# Side-chain requirements of a nanobody directed at acyl carrier protein

## The target surface

The nanobody covered a largely helical surface of bacterial acyl carrier protein, where exposed methionine, valine and isoleucine side chains lay beside a group of acidic residues. Every effect on binding described here, like every structure, came from computation and was not measured at the bench.

The target sequence was: MTNRDKYDQVFMDCFAVPRDALNEAFVYQCVPAWDSVGHMGMIAALEDTFGIMMETDDIIEFGSYTIGVDKLKKYGVEL

The starting nanobody, a VHH of 113 residues, was: DVQLVESGGGLVQPGGSLRLSCAASESISSKAVMAWYRQGPGEQRELVAVINDKDRAHYADSVKGRFTISRDNAKNMVYLLMSNLRPEDTAVYYCNRFFDGPWGQGTQVTVSS

Structure prediction before any mutation:
């Protein structure tokens, strides 16, 4: 699986959405499952998937699917 | 509405320790994501520590290795154990649900030699 495939799979699993929902409009609370619990669950899954530990500023600023692609670059993960 | 009340602040010397407490006025879900924030003089409020529903914690780099967030579900409490305190830790500390407002009054921590 590519890094992008792994990233997308985290979102699809955590939020029960198809891949075609994953775009710049997919933002915090756009579905009920992406609340604070779902958010931290998604963060934990990304950390486990890519072997990283996200900083608190990046966690709080992770407001959308597309923002997360940029955030992971900081941790050496190219999607 | 659930009220969150912070306590345990005070004046301490550099290198000292404090334990902050966060009590809910009503029961809060053990699944809630809880956080400590702080705001120093003339600074914006920053996230200091967060604990998820499975007790996985994240910390700001400035406090990593010195602060510990924990919860006691039986007592409906959240704590922040602060060790090796520095003057730069001087702030009003706030407990809240993650991504939530409004804010309580907080508890003042002052670290001064």
């Amino acid at each position: 699986m590519t890094n992008r495939d792994k990233y997308d799979q985290v979102f699809m699993d955590c939020f029960a959405v198809p891949r075609d929902a994953l775009n710049e409009a997919f933002v915090y609370q756009c579905v009920p499952a992406w609340d604070s619990v779902g958010h931290m669950g998604m963060i934990a899954a990304l950390e486990d998937t890519f072997g990283i530990m996200m900083e608190t500023d990046d966690i709080i600023e992770f407001g959308s699917y597309t923002i997360g692609v940029d955030k992971l670059k900081k941790y050496g993960v190219e999607l | 509405d659930v009220q969150l009340v912070e306590s345990g602040g005070g004046l301490v010397q550099p290198g000292g320790s404090l334990r902050l407490s966060c009590a809910a006025s009503e029961s809060i879900s053990s699944k809630a994501v809880m956080a400590w924030y702080r705001q120093g003089p003339g600074e914006q409020r920053e996230l200091v520590a967060v604990i998820n529903d499975k007790d996985r914690a994240h910390y700001a780099d400035s406090v990593k290795g010195r602060f510990t967030i924990s919860r006691d579900n039986a007592k409906n409490m959240v704590y922040l154990l602060m060790s090796n305190l520095r003057p730069e830790d001087t702030a009003v500390y706030y407990c809240n649900r993650f991504f939530d407002g409004p804010w309580g009054q907080g508890t003042q921590v002052t670290v001064s030699s």

Residues were numbered sequentially along each chain, not by an antibody convention. In the starting model, target M40 was surrounded by side chains from all three complementarity-determining regions (CDRs) of the binder: V33, V50, N52 and F98. Binder R56 and H58 met the acidic area around target E47, while binder L47 and F99 rested against the area around target I60. Each variant carried a single substitution in the template, meaning the best design at that point, and was compared with it.

## CDR2 and CDR3 around target M40

If F98R was made in CDR3, binding was likely to be far poorer, according to the prediction. The phenylalanine had lain against target S36, M40, I59 and I60, whereas the arginine variant could not be placed reliably on the target. Burying a charge among mostly nonpolar side chains is costly, which was a plausible cause. The starting design remained the template.

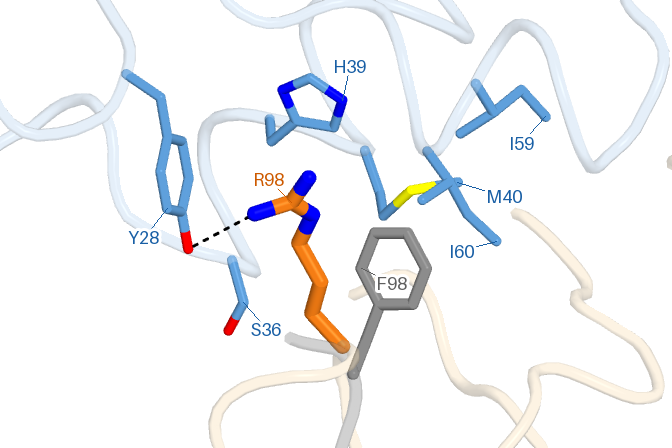
The F98R substitution, with the old side chain in gray, the new one in orange, and target Y28, S36, H39, M40, I59 and I60 in blue. Each close-up shows one of several predicted models, with close polar atoms joined by dashes; the description keeps to bonds found in a majority of the models.

Engineered into CDR2 of the template, V50P loosened predicted binding and was not kept. The valine had packed against target M40, but proline only grazed M40 and target T56. Binder V33 also lost its contact with target V37, and binder N52 its contact with M40. New packing between binder H58 and target M53, and a backbone hydrogen bond from binder F98 to target S36, evidently did not compensate. Proline restricts the backbone and lacks an amide hydrogen, so it may have displaced its neighbours.

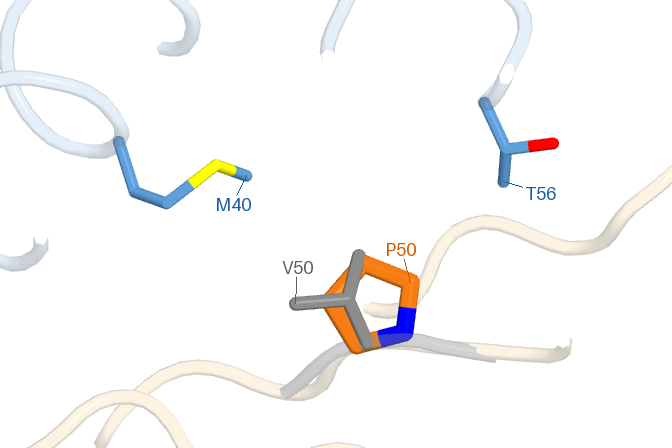
The V50P substitution beside target M40 and T56.

Checked computationally, F98W looked like a severe downgrade. The contacts of the CDR3 phenylalanine with target S36, M40, I59 and I60 gave way to a complex too uncertain to interpret. Because tryptophan is also aromatic and largely nonpolar, its greater bulk was the likeliest difficulty. The template was unchanged.

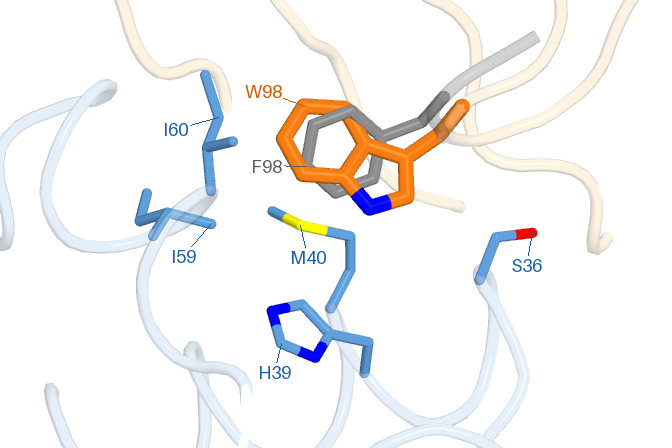
The F98W substitution among target S36, H39, M40, I59 and I60.

Under N52Q, the predicted affinity moved sharply downward, and the variant was set aside. This CDR2 asparagine had rested on target M40, and no dependable binding orientation emerged with glutamine. The two residues share an amide and differ by one methylene group, which suggested little room for extra length against the target helix.

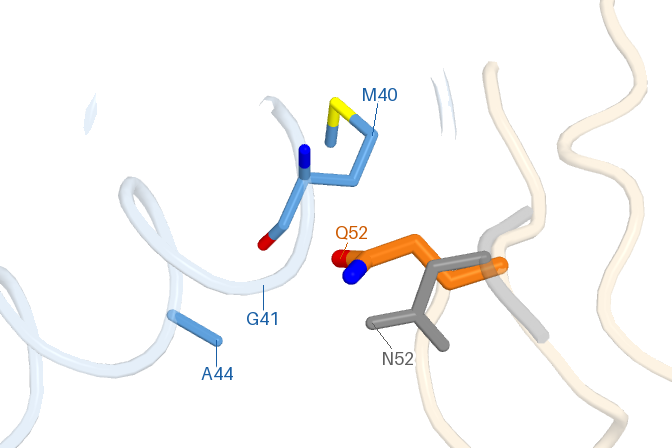
The N52Q variant laid onto the template's pose, with target M40, G41 and A44.

Should F98L be made, the calculations indicated, recognition of the target would improve. Leucine kept the packing against target M40 but gave up the ring's contacts with target S36, I59 and I60, and binder V50 no longer packed against M40. The contacts alone therefore did not explain the gain. One possibility was that a smaller but still hydrophobic side chain settled beside the methionine with less strain. The F98L variant became the template.

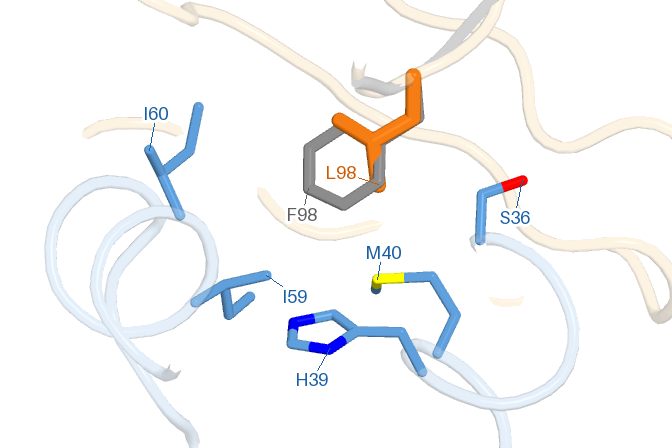
The F98L substitution with target S36, H39, M40, I59 and I60.

## CDR1 and CDR3 along the helix bearing target V37

The predicted outcome for V33Y, with the template as the point of comparison, was a large loss. In CDR1, the valine had fitted against target V37 and M40, but with tyrosine the nanobody had no well-defined position on the target. A phenolic ring was probably too large for a space that suited a compact aliphatic group. V33 was retained.

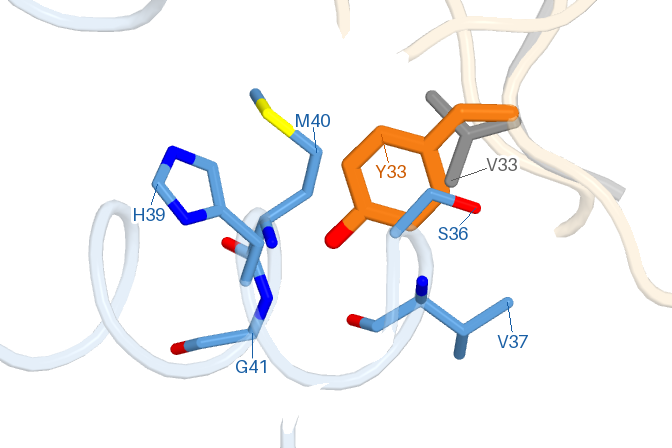
The V33Y variant superimposed on the template's pose, with target S36, V37, H39, M40 and G41.

If L98I was introduced, binding was expected to be poorer. Leucine had packed against target M40, whereas isoleucine only brushed M40 and target S36. The adjacent binder F99 lost its contact with target Y28, although binder R56 gained a hydrogen bond to the backbone of target A44. As the two residues are isomers, the result pointed to shape: isoleucine branches next to the backbone and may have presented less surface to the methionine. L98 stayed in the template.

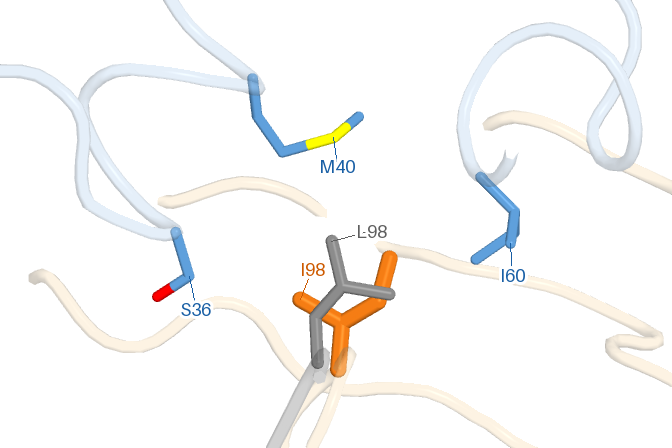
The L98I substitution near target S36, M40 and I60.

## The acidic patch and the CDR1 edge

Built into the template, R56Y greatly weakened modelled binding. This CDR2 arginine had lain across target A44 and formed salt bridges with target E47 and D48. The tyrosine variant yielded no trustworthy complex, but a neutral ring could not have supplied the same charge pairing, and that loss was the probable cause. The arginine was kept.

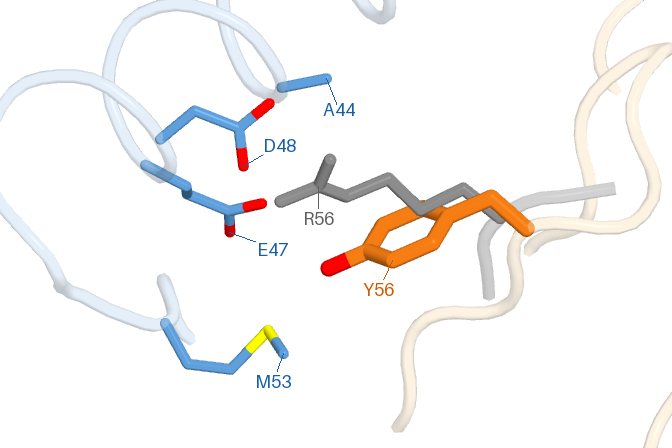
The R56Y variant laid onto the template's pose, with target A44, E47, D48 and M53.

Examined by computation, K31W appeared to be a major downgrade and was not carried forward. The CDR1 lysine had made only glancing contact with target V37, yet its replacement left the arrangement of the two proteins uncertain. So marginal a contact did not account for so large an effect.

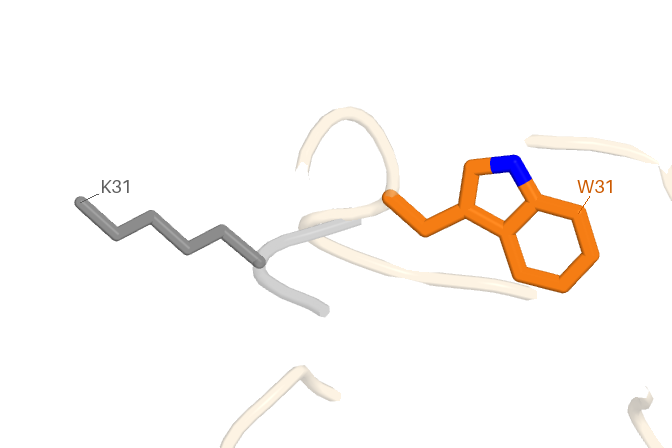
The K31W variant superimposed on the template's pose, with no target residue close enough to be drawn.

With V33M, the computed affinity fell steeply. The valine had packed against target V37 and M40, and no reliable contacts could be assigned to the methionine that replaced it. Methionine is flexible and nonpolar, so its failure alongside tyrosine suggested that hydrophobicity was insufficient and that the side chain also had to be short. The template kept V33.

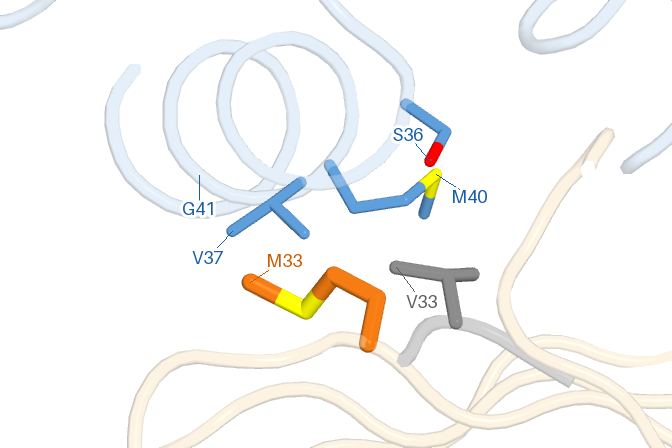
The V33M substitution beside target S36, V37, M40 and G41.

Were K31Y to be made, recognition of the target was predicted to deteriorate markedly. As with tryptophan, exchanging a lysine that scarcely reached target V37 left the nanobody without a credible placement. Both substitutions removed a positive charge near an acidic protein and added an aromatic ring to CDR1. Either change might have mattered, but the contacts could not distinguish them. K31 was retained.

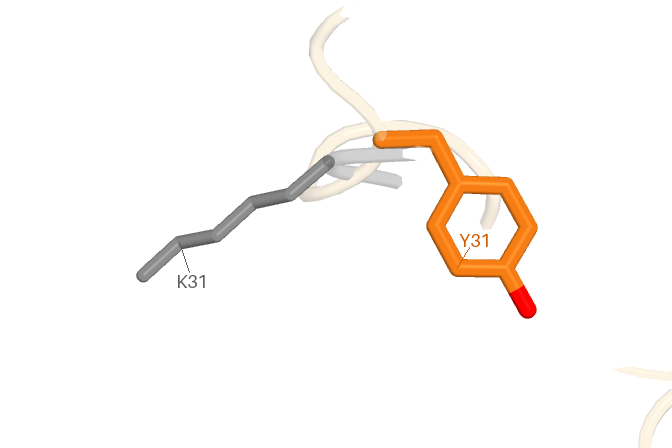
The K31Y substitution, with no target residue near enough to be shown.

## CDR2 and CDR3 on the flanks of the site

Relative to the template, the computed outcome for A57I was a gain. Neither alanine nor isoleucine made persistent contact with the target, so there was no direct explanation at the interface. The position lay in CDR2 between binder R56 and H58, both of which engaged target E47. A β-branched residue favors an extended backbone and might have steadied those neighbours, although this remained conjecture. A57I joined F98L in the template.

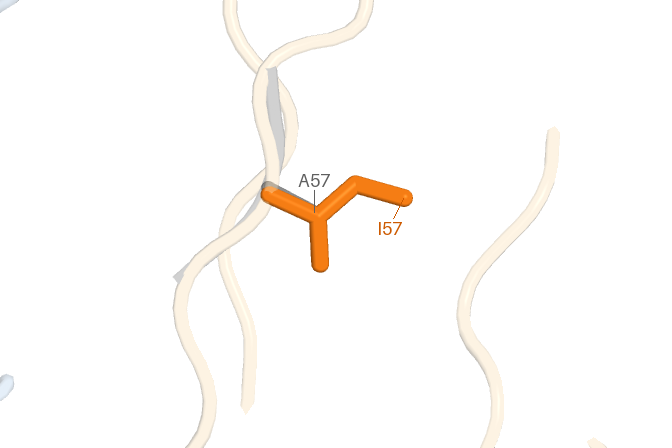
The A57I substitution, with no target residue within drawing distance.

If F99M was made in CDR3, predicted binding was poorer. The phenylalanine had spanned target Y28, S36, H39 and I60. Methionine held on to Y28 and H39 but not to S36 or I60, while binder V33 picked up a contact with S36. A narrow, flexible chain seemed to cover this patch less well than a flat ring, and the substitution was not adopted.

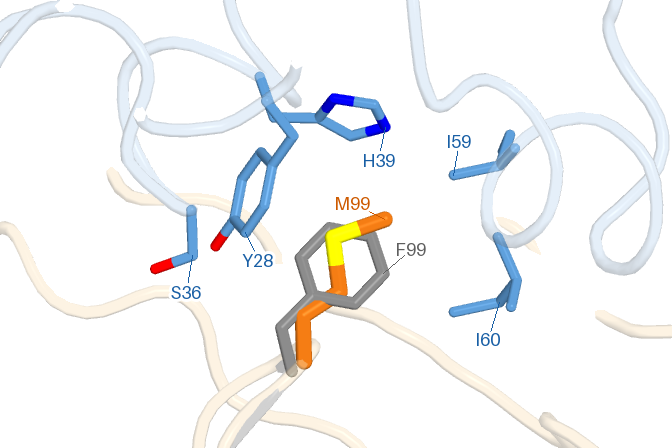
The F99M substitution among target Y28, S36, H39, I59 and I60.

Introduced into the template, R56I loosened predicted binding drastically and was discarded. The arginine's packing on target A44 and its salt bridges with target E47 and D48 were replaced by an unresolved mode of binding. An aliphatic and an aromatic replacement had now both fared badly, supporting the inference that this position depended on a positive charge with long reach.

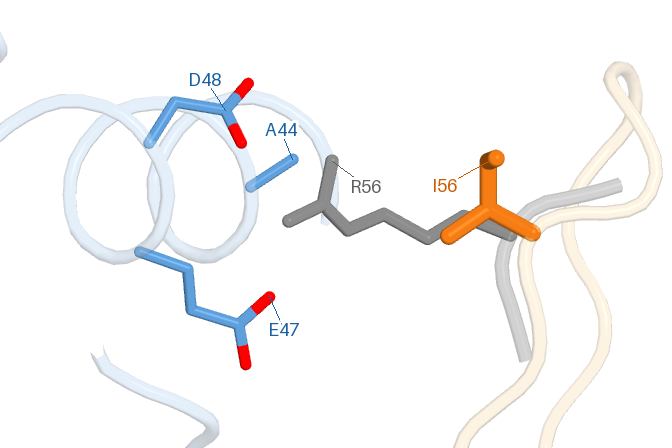
The R56I variant laid onto the template's pose, with target A44, E47 and D48.

When modelled, F99L looked like a substantial downgrade. Leucine still touched target Y28, H39 and I60, losing only the contact with target S36, a modest change for the size of the effect. Taken with F99M, the result suggested that the aromatic ring itself mattered, perhaps through its interactions with the rings of Y28 and H39. F99 remained in place.

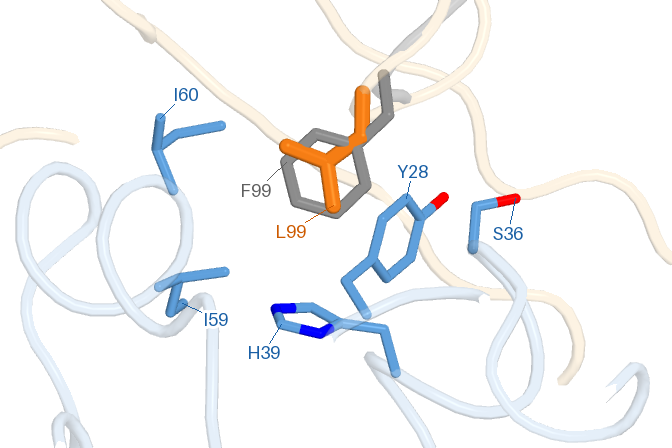
The F99L substitution with target Y28, S36, H39, I59 and I60.

Under L98V, the expected affinity dropped far below that of the template. Leucine had rested against target M40, but the valine variant had no convincing bound arrangement. Valine is β-branched like isoleucine and shorter still, so it probably reached the methionine even less well. Together with the poor results for tryptophan and arginine, this implied narrow limits on size, shape and polarity. L98 was kept.

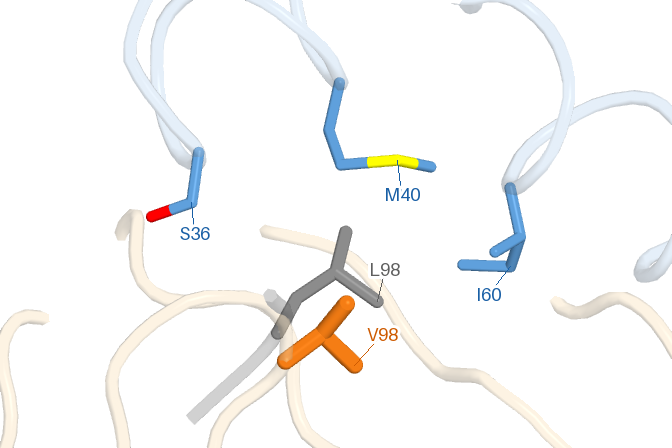
The L98V substitution near target S36, M40 and I60.

Should Y59L be made, recognition of the target was predicted to continue essentially unaltered. At this position near the end of CDR2, tyrosine and leucine each only skimmed target T56, consistent with a side chain that contributed little to the interface. With no clear advantage to the change, the template kept Y59.

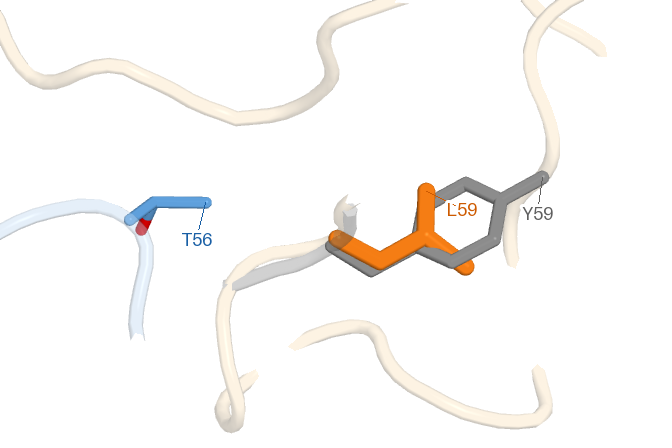
The Y59L substitution beside target T56.

## The interface as a whole

The best design was A57I/F98L, which was predicted to bind far better than the starting nanobody and whose interface was modelled with confidence.

Its sequence was: DVQLVESGGGLVQPGGSLRLSCAASESISSKAVMAWYRQGPGEQRELVAVINDKDRIHYADSVKGRFTISRDNAKNMVYLLMSNLRPEDTAVYYCNRLFDGPWGQGTQVTVSS

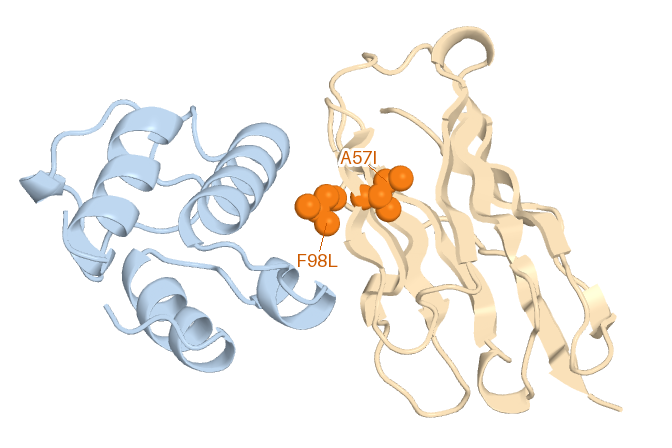
The whole A57I/F98L complex, with the target in pale blue, the binder in pale orange and the side chains that differ from the start as orange spheres.

The predictions favored closely fitted side chains around target M40: a compact valine at binder position 33, a short amide at 52 and leucine at 98. Leucine was preferred there to both the larger aromatics and the β-branched aliphatics. On one flank they favored arginine at binder position 56, paired with target E47 and D48, and isoleucine over alanine next to it at 57. On the other they favored phenylalanine at binder position 99, against target Y28, S36, H39 and I60.

Several other contacts in the best design went untested. Binder H58 hydrogen-bonded to target E47 and packed against target I59, binder D53 met target V37, and framework L47 of the binder covered target T56 and I60. Binder D61 remained close to the like charge of target E55.

The changes to the binder that the predictions disfavored were longer or bulkier residues at 33 and 52, proline at 50, aromatics in place of K31, neutral replacements for R56, charge or excess bulk at 98, and loss of the ring at 99. On this surface, predicted binding appeared to depend more on matching shape and charge than on adding hydrophobic bulk.